User: The target is NADH dehydrogenase [ubiquinone] 1 beta subcomplex subunit 7, an animal protein, and the binder is a nanobody.

Target sequence: MAEKTERVMRVTAQEMADAKIPLNGRDYCAHLLIPLLKCRKETYYFPWKCHHEKHAWDKCQYDDLMYRTREKERRKLQEKGHL

Starting nanobody: DVQLVESGGGLVQAGGSLRLSCAASGFTFSKAYMYWGRQAPGKGREWVSGIPPDGSVTAYASSVKGRFTISRDNAKNTLYLQMNNLKPEDTALYYCVKLAADEDDDENYLYLLFYWGQGTQVTVSS

A model of the two together, with the target as the first chain:
Amino acid sequence: MAEKTERVMRVTAQEMADAKIPLNGRDYCAHLLIPLLKCRKETYYFPWKCHHEKHAWDKCQYDDLMYRTREKERRKLQEKGHL
Amino acid sequence: DVQLVESGGGLVQAGGSLRLSCAASGFTFSKAYMYWGRQAPGKGREWVSGIPPDGSVTAYASSVKGRFTISRDNAKNTLYLQMNNLKPEDTALYYCVKLAADEDDDENYLYLLFYWGQGTQVTVSS
Repeated sequence: MAEKTERVMRVTAQEMADAKIPLNGRDYCAHLLIPLLKCRKETYYFPWKCHHEKHAWDKCQYDDLMYRTREKERRKLQEKGHL
Repeated sequence: DVQLVESGGGLVQAGGSLRLSCAASGFTFSKAYMYWGRQAPGKGREWVSGIPPDGSVTAYASSVKGRFTISRDNAKNTLYLQMNNLKPEDTALYYCVKLAADEDDDENYLYLLFYWGQGTQVTVSS
């Protein structure tokens, strides 16, 4: 039986607005995007900088995609009476 | 449309010098983050140097630091790369590169997307 796992927004709407996060970055990974954007601005967007912050944000984006895929599959099973 | 046209490449002997230029158009050059990249035969693209809009700092790959100098002339919309003490391993197609994001809050800062020119060939003989 598939179980639903809840995600937690780890930053407030105000924190995201104060950091000037683009609207498409205001998701469950925003807490990792804020330090990434800060690092990029401080290092003049040099593309060989901020690898640690980028990796953390990428991993969160991947984990979020996997979460959404699993939830879609769980819901399909519920609709068909398998759950 | 963003246009980046590199020039100044050629054949040079080891120890020699070249100056590359990049004529830029289709965007506000003085607000753009600019870079040089290169691709040696049979290898992937690598970053060479970068410079912010106001030219306040410069950064270089360790392999070229002390030999290459990036600069910009915002009045002429031109990016430069002065290459001194050239080595055979510097042989590559050299690209002028622009960060795609132009202003604050641009979603292009989220993924660091870039426009690349057509490149100018630099060949260093021993």

What site does it cover?

Expert: The nanobody's CDR1, CDR2 and framework Trp47 meet an aromatic target loop running from Tyr44 to Trp48. Its CDR3 also reaches the target's Asn24, Gly25, Leu33, Arg40 and Trp57. Numbering is sequential along each chain, rather than by an antibody scheme. All structures and binding effects here are computed from predicted interfaces, not measured.

User: One variant changes binder Leu112 to Tyr and Phe114 to Val. The leucine lies against target Arg40 and Tyr45, the phenylalanine against Pro47. What happens?

Expert: Computed binding goes down relative to the start. Tyr112 only grazes target Leu37 and Arg40, and Val114 has no steady partner. Losing the ring against the proline may matter, but the swaps can't be separated.

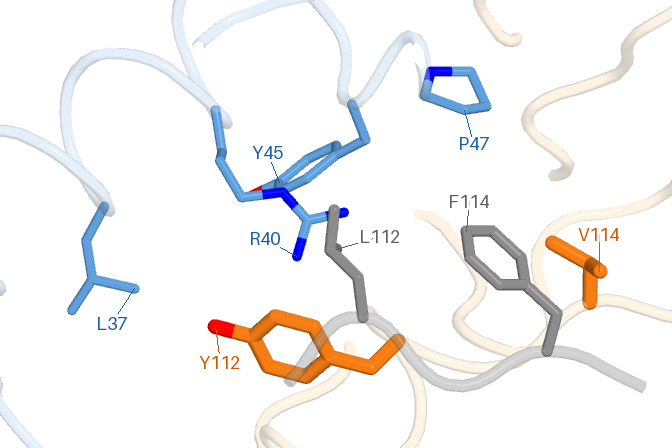
Leu112 to Tyr and Phe114 to Val near target Arg40, Tyr45 and Pro47, with old side chains gray, new ones orange and target residues blue. Only one of the repeated predictions is pictured each time, with dashes for its possible hydrogen bonds; only those that persist from model to model count as bonds in the text.

User: Back on the starting design, what about Asp105 to Glu? The aspartate just brushes target Lys20 and Pro22.

Expert: Computed binding goes up, making this the running best. Glu105 holds no steady contact, but binder Asn108 gains hydrogen bonds to the backbone of target Ala19 and Lys20, and binder Glu107 meets Pro22. The benefit seems indirect, through a resettled CDR3.

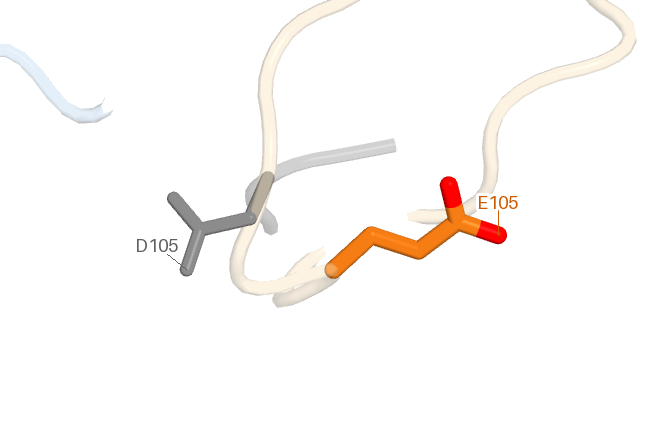
Asp105 to Glu, with the old binder laid onto the new pose.

User: And Tyr35 to Met with Glu107 to Trp? Tyr35 hydrogen-bonds to target Tyr45's backbone and touches Phe46 and Pro47; Glu107 rests on Pro22.

Expert: The pair is computed to be strongly unfavorable. Met35 keeps only target Pro47, while Trp107 covers Pro22, Leu33 and Leu37. The pose shifts and binder Asn108 loses its hydrogen bonds, possibly displaced by the bulky indole.

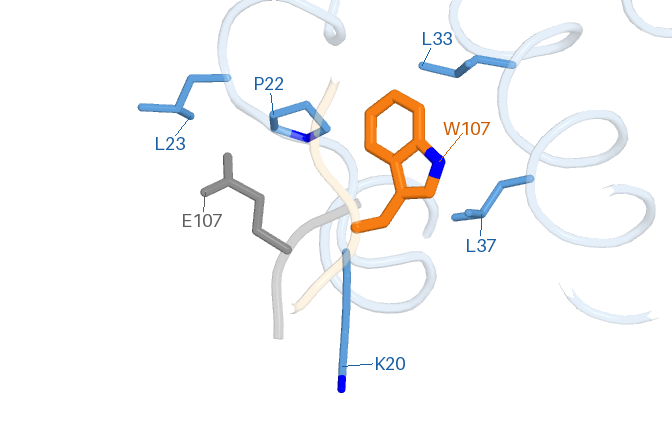
Glu107 to Trp near target Pro22, Leu33 and Leu37.

User: What about Leu110 to Phe with Leu112 to Ile? Leu110 nestles among target Pro22, Asn24, Gly25, Leu33 and Trp57, its backbone bonded to Arg40. Leu112 touches Arg40.

Expert: Computed binding goes down. Phe110 retains everything except target Gly25, and Ile112 adds Tyr45. The contacts hardly explain the drop, though either new shape might fit less comfortably.

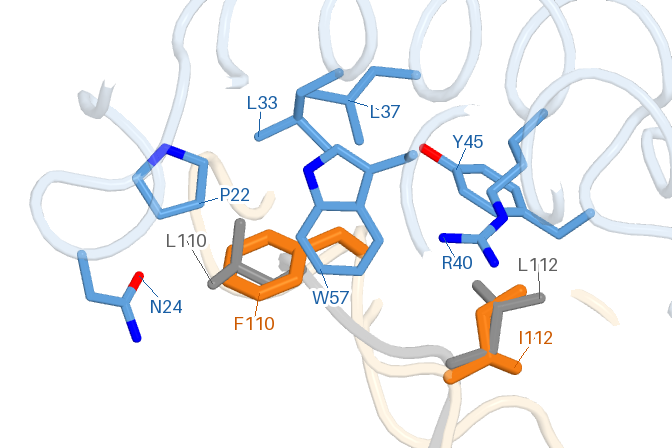
Leu110 to Phe and Leu112 to Ile near target Leu33, Arg40 and Trp57.

User: Binder Leu99 sits against target Tyr45. How does Leu99 to Tyr fare?

Expert: Computed binding is essentially unchanged, so the swap isn't kept. Tyr99 meets the same target tyrosine, suggesting room for either side chain.

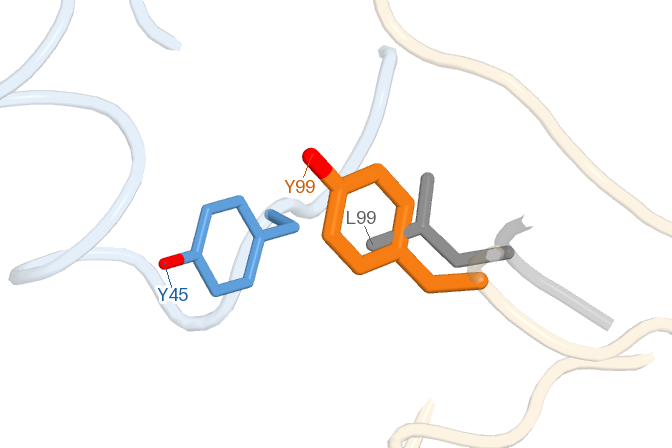
Leu99 to Tyr beside target Tyr45.

User: Take Leu110 to Tyr with Leu112 to Ile. Again Leu110 fills the pocket between target Pro22 and Trp57, and Leu112 touches Arg40.

Expert: Computed binding goes down sharply. Tyr110 keeps only target Trp57, Ile112 stays on Arg40, and the pose shifts. This differs from the Phe110 variant by one hydroxyl, which the pocket apparently cannot accommodate.

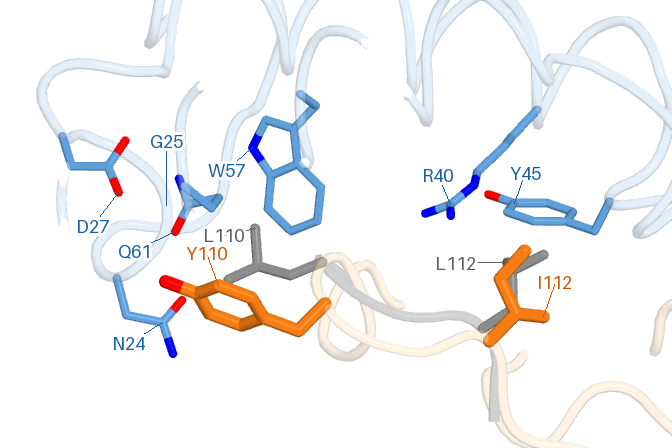
Leu110 to Tyr and Leu112 to Ile near target Asn24, Arg40 and Trp57.

User: How about Glu107 to Trp with Tyr111 to Ala? These binder residues contact target Pro22 and Trp57, respectively.

Expert: That is computed to be very unfavorable. In a shifted pose, Trp107 meets target Lys20 and Leu37, while Ala111 leaves Trp57 for Arg40 and Tyr45. Both Trp107 variants break binder Asn108's hydrogen bonds, casting suspicion on the tryptophan without isolating it.

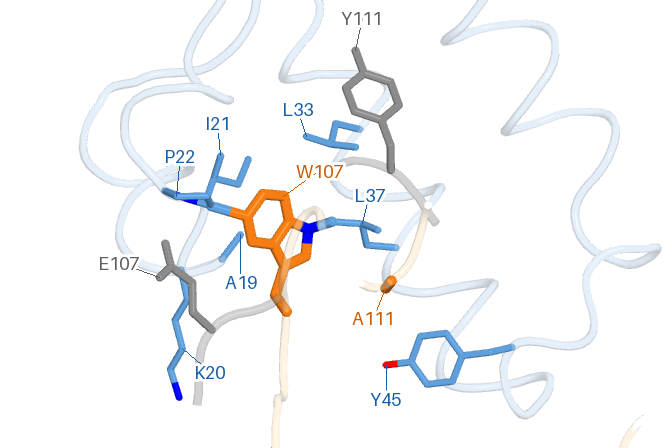
Glu107 to Trp and Tyr111 to Ala near target Lys20, Leu37 and Tyr45, with the old binder laid onto the new pose.

User: Suppose we combine Asn108 to Tyr and Leu110 to Tyr. Asn108 bonds to target Ala19 and Lys20 and touches Leu37; Leu110 occupies its pocket.

Expert: Computed binding goes down a long way. Tyr110 has no lasting contact, and Tyr108 takes over target Pro22, Gly25 and Leu33, abandoning the hydrogen bonds. The ring seems a poor substitute for the original arrangement.

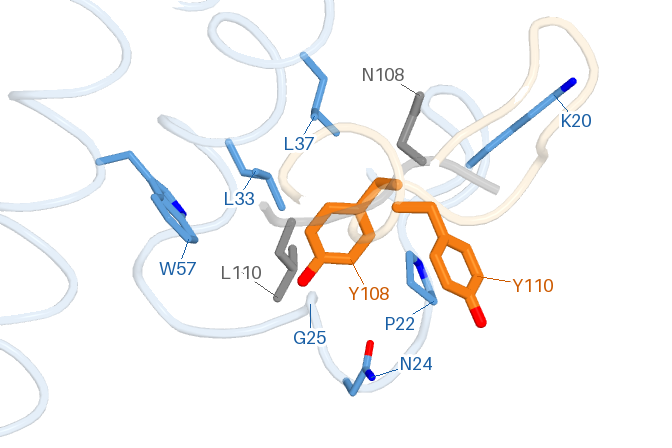
Asn108 to Tyr and Leu110 to Tyr near target Pro22, Gly25 and Leu33.

User: What of Tyr35 to Leu with Ala101 to Arg? Tyr35 engages target Tyr45, Phe46 and Pro47, while Ala101 has no steady partner.

Expert: Computed binding goes up, and both swaps join the running best. Leu35 gives up the hydrogen bond but lies against target Pro47 and Trp48, and Arg101 reaches Tyr45. Leucine suits a nonpolar patch and arginine can lie along an aromatic ring, so either could be responsible.

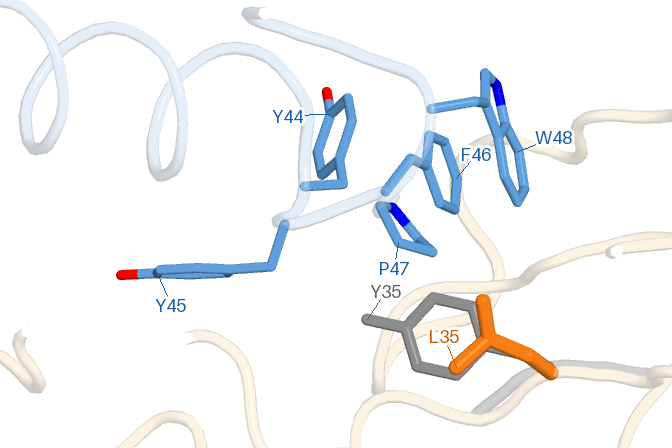
Tyr35 to Leu beside target Phe46, Pro47 and Trp48.

User: Binder Asp106 now forms a salt bridge with target Lys20. What does Asp106 to Leu do?

Expert: It is computed to be unfavorable. Leu106 moves to target Tyr45, which binder Arg101 no longer covers. The lost charge pair and the disturbed loop probably outweigh the new nonpolar contact.

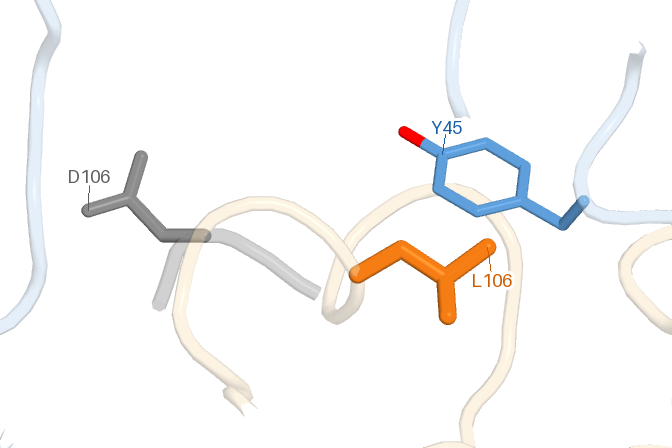
Asp106 to Leu near target Tyr45, with the old binder laid onto the new pose.

User: And Asn108 to Tyr alone? The asparagine still holds target Ala19, Lys20 and Leu37.

Expert: Computed binding goes down steeply. The pose shifts, Tyr108 moves onto target Pro22, Asn24, Gly25, Leu33 and Trp57, and binder Asp106 loses its salt bridge. The ring appears to invade Leu110's pocket, pulling CDR3 off target Lys20.

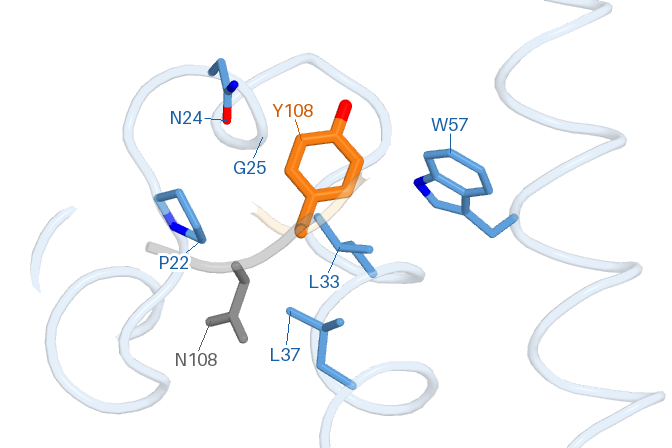
Asn108 to Tyr near target Pro22, Leu33 and Trp57, with the old binder laid onto the new pose.

User: What about Leu99 to Tyr with Asn108 to Glu? Leu99 touches target Tyr45, and Asn108 has those same three partners.

Expert: This is computed to be favorable and becomes the running best. Tyr99 stays on target Tyr45. Glu108 gives up Ala19 but keeps Leu37 and the backbone bond to Lys20, and it now touches and hydrogen-bonds to Tyr45. Since Tyr99 alone is neutral on an earlier design, the longer glutamate is the likelier contributor.

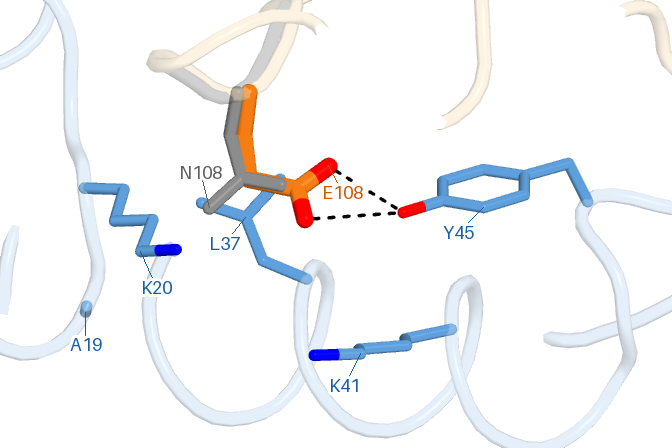
Asn108 to Glu among target Lys20, Leu37 and Tyr45.

User: Consider Arg101 to Leu with Asp106 to Lys. Arg101 now hydrogen-bonds to target Tyr45, and Asp106 only skims Lys20.

Expert: Computed binding goes down markedly. Leu101 touches target Tyr45 but cannot bond to it, and Lys106 brings a positive charge near target Lys20. Either could hurt, although so little contact changes that the size of the drop is hard to explain.

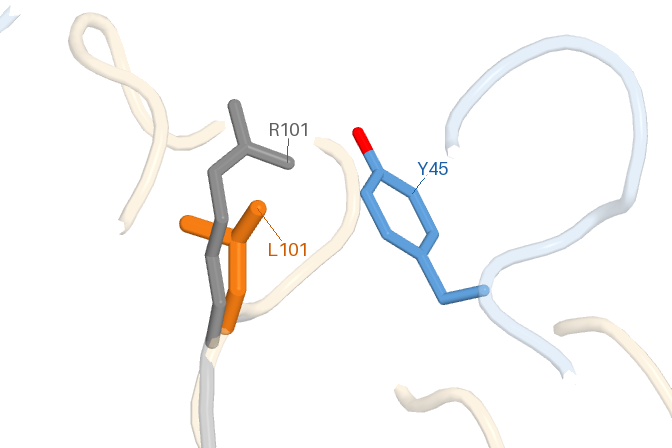
Arg101 to Leu beside target Tyr45.

User: What does Leu110 to Gly do? The leucine still contacts target Pro22, Asn24, Gly25, Leu33, Arg40 and Trp57.

Expert: The swap is computed to be highly unfavorable. Only the backbone bond to target Arg40 survives, and binder Tyr109 moves toward the vacancy. This suggests that the leucine side chain anchors CDR3, and that glycine leaves a hollow and a looser loop.

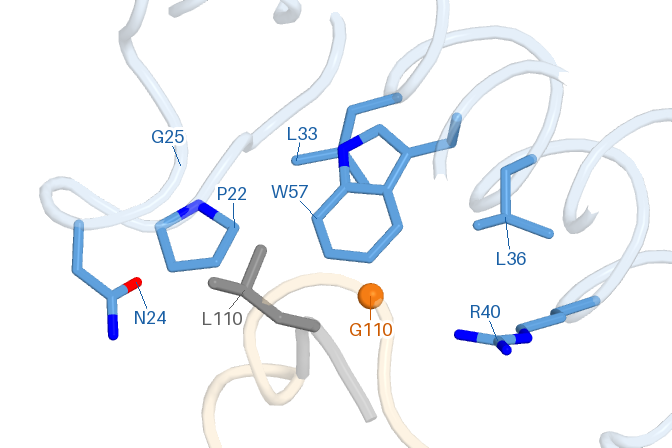
Leu110 to Gly among target Pro22, Leu33, Arg40 and Trp57.

User: And Tyr109 to Ile, where the tyrosine makes only glancing contact with target Leu37 and Arg40?

Expert: Computed binding goes down. Ile109 is just as peripheral, so its contacts offer no explanation. Binder Arg101 ends up near the like-charged target Lys20, perhaps reflecting an altered loop shape.

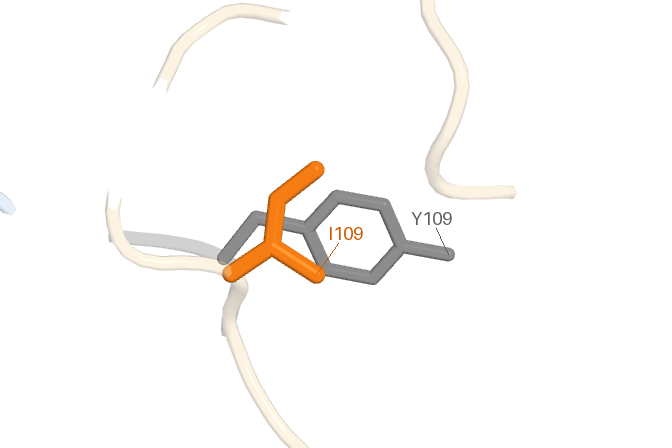
Tyr109 to Ile, with no target residue close enough to be drawn.

User: How does Glu108 to Tyr compare? The glutamate bonds to target Lys20 and Tyr45 and leans on Leu37.

Expert: It is computed to be unfavorable. Tyr108 keeps target Lys20 and Leu37 and adds Ala19, but loses Tyr45. Binder Asp106 regains its salt bridge, yet that apparently cannot make up for the missing link to Tyr45.

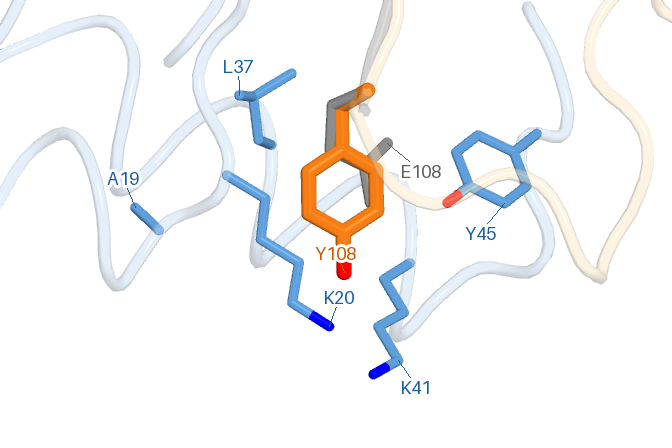
Glu108 to Tyr among target Ala19, Lys20, Leu37 and Tyr45.

User: What about Arg101 to Asn with Asp106 to Tyr? The arginine bonds to target Tyr45, while the aspartate grazes Lys20.

Expert: Computed binding goes down heavily. Asn101 finds no stable partner, Tyr106 lies against target Lys20, and binder Glu108 lets go of Lys20 and Leu37. The original charged residues may help organize CDR3, though their separate roles are unresolved here.

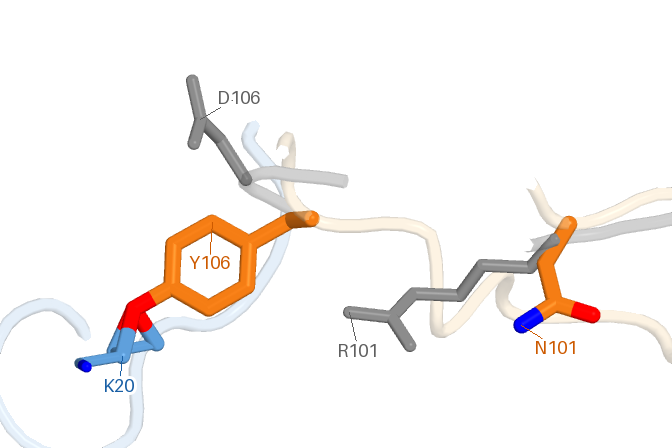
Asp106 to Tyr and Arg101 to Asn near target Lys20, with the old binder laid onto the new pose.

User: Take Gly50 to Ser with Leu112 to Phe. Gly50 brushes target Phe46 and Trp48; Leu112 now contacts Arg40, Tyr45 and Pro47.

Expert: Together they are computed to be strongly unfavorable. No reliable binding arrangement emerges, so the new contacts are unknown. Serine might crowd the target's aromatic loop, but the phenylalanine could also be at fault.

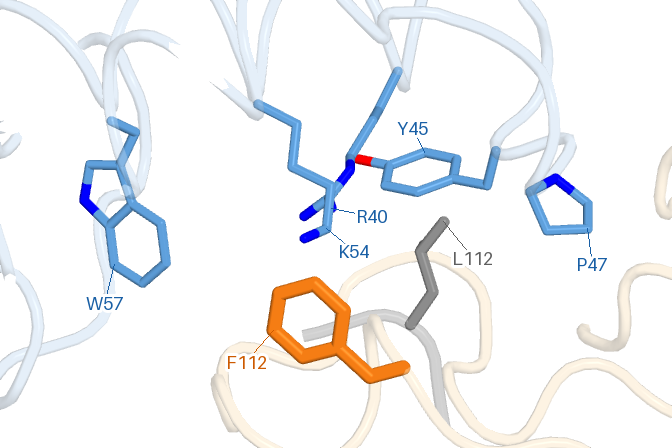
Leu112 to Phe near target Arg40, Tyr45 and Pro47.

User: And Ile51 to Val with Leu112 to Tyr? Ile51 scarcely reaches target Phe46, and Leu112 has the same three neighbors.

Expert: Computed binding holds about level, and the running best stands. Val51 remains marginal. Tyr112 keeps all three contacts and adds hydrogen bonds to the backbone of target Tyr45 and Phe46, perhaps only replacing bonds to water. A ring can apparently fit here, which hints that Val114 and Ser50 are the costlier swaps in the earlier pairs.

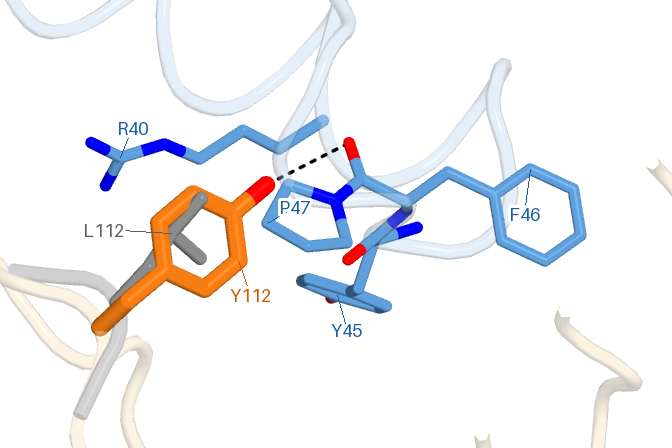
Leu112 to Tyr among target Arg40, Tyr45, Phe46 and Pro47.

User: Which design comes out best overall?

Expert: The one carrying Tyr35 to Leu, Leu99 to Tyr, Ala101 to Arg, Asp105 to Glu and Asn108 to Glu. Its computed binding is far above the start's, with a confidently predicted interface.

Its sequence: DVQLVESGGGLVQAGGSLRLSCAASGFTFSKAYMLWGRQAPGKGREWVSGIPPDGSVTAYASSVKGRFTISRDNAKNTLYLQMNNLKPEDTALYYCVKYARDEDEDEEYLYLLFYWGQGTQVTVSS

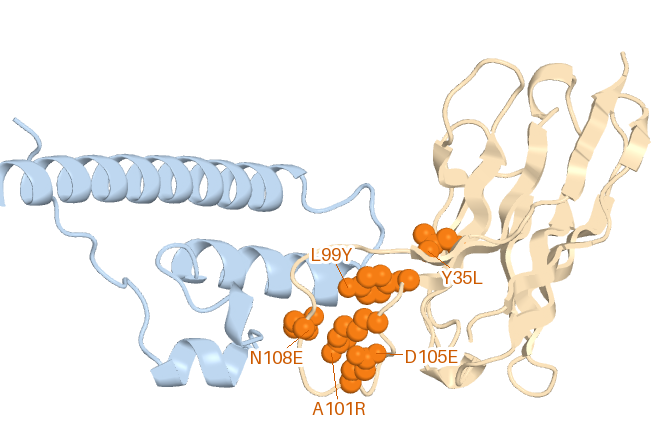
The whole final complex, target pale blue and binder pale orange, with side chains that differ from the start as orange spheres.

User: So what does this target want from a binder?

Expert: The predictions favor leucine at binder position 110, filling the pocket of target Pro22, Asn24, Gly25, Leu33 and Trp57, with Tyr111 alongside. They also favor aromatic and nonpolar cover for the target's Tyr44 to Trp48 loop, supplied by binder Tyr33, Leu35, Trp47, Tyr99, Leu112 and Phe114. Tyrosine or leucine serves at 99, and seemingly at 112.

The favored CDR3 also hydrogen-bonds to target Tyr45 through Arg101 and Glu108, keeps acidic residues at 105 to 107 near target Lys20 and Pro22, and retains Tyr109.

The predictions argue against glycine or tyrosine at binder position 110, tyrosine at 108 and removing the acid at 106. Trp107, Ser50 and Val114 are suspect too, though seen only in pairs. Added bulk in CDR3 tends to lower computed binding when it displaces the loop's existing contacts.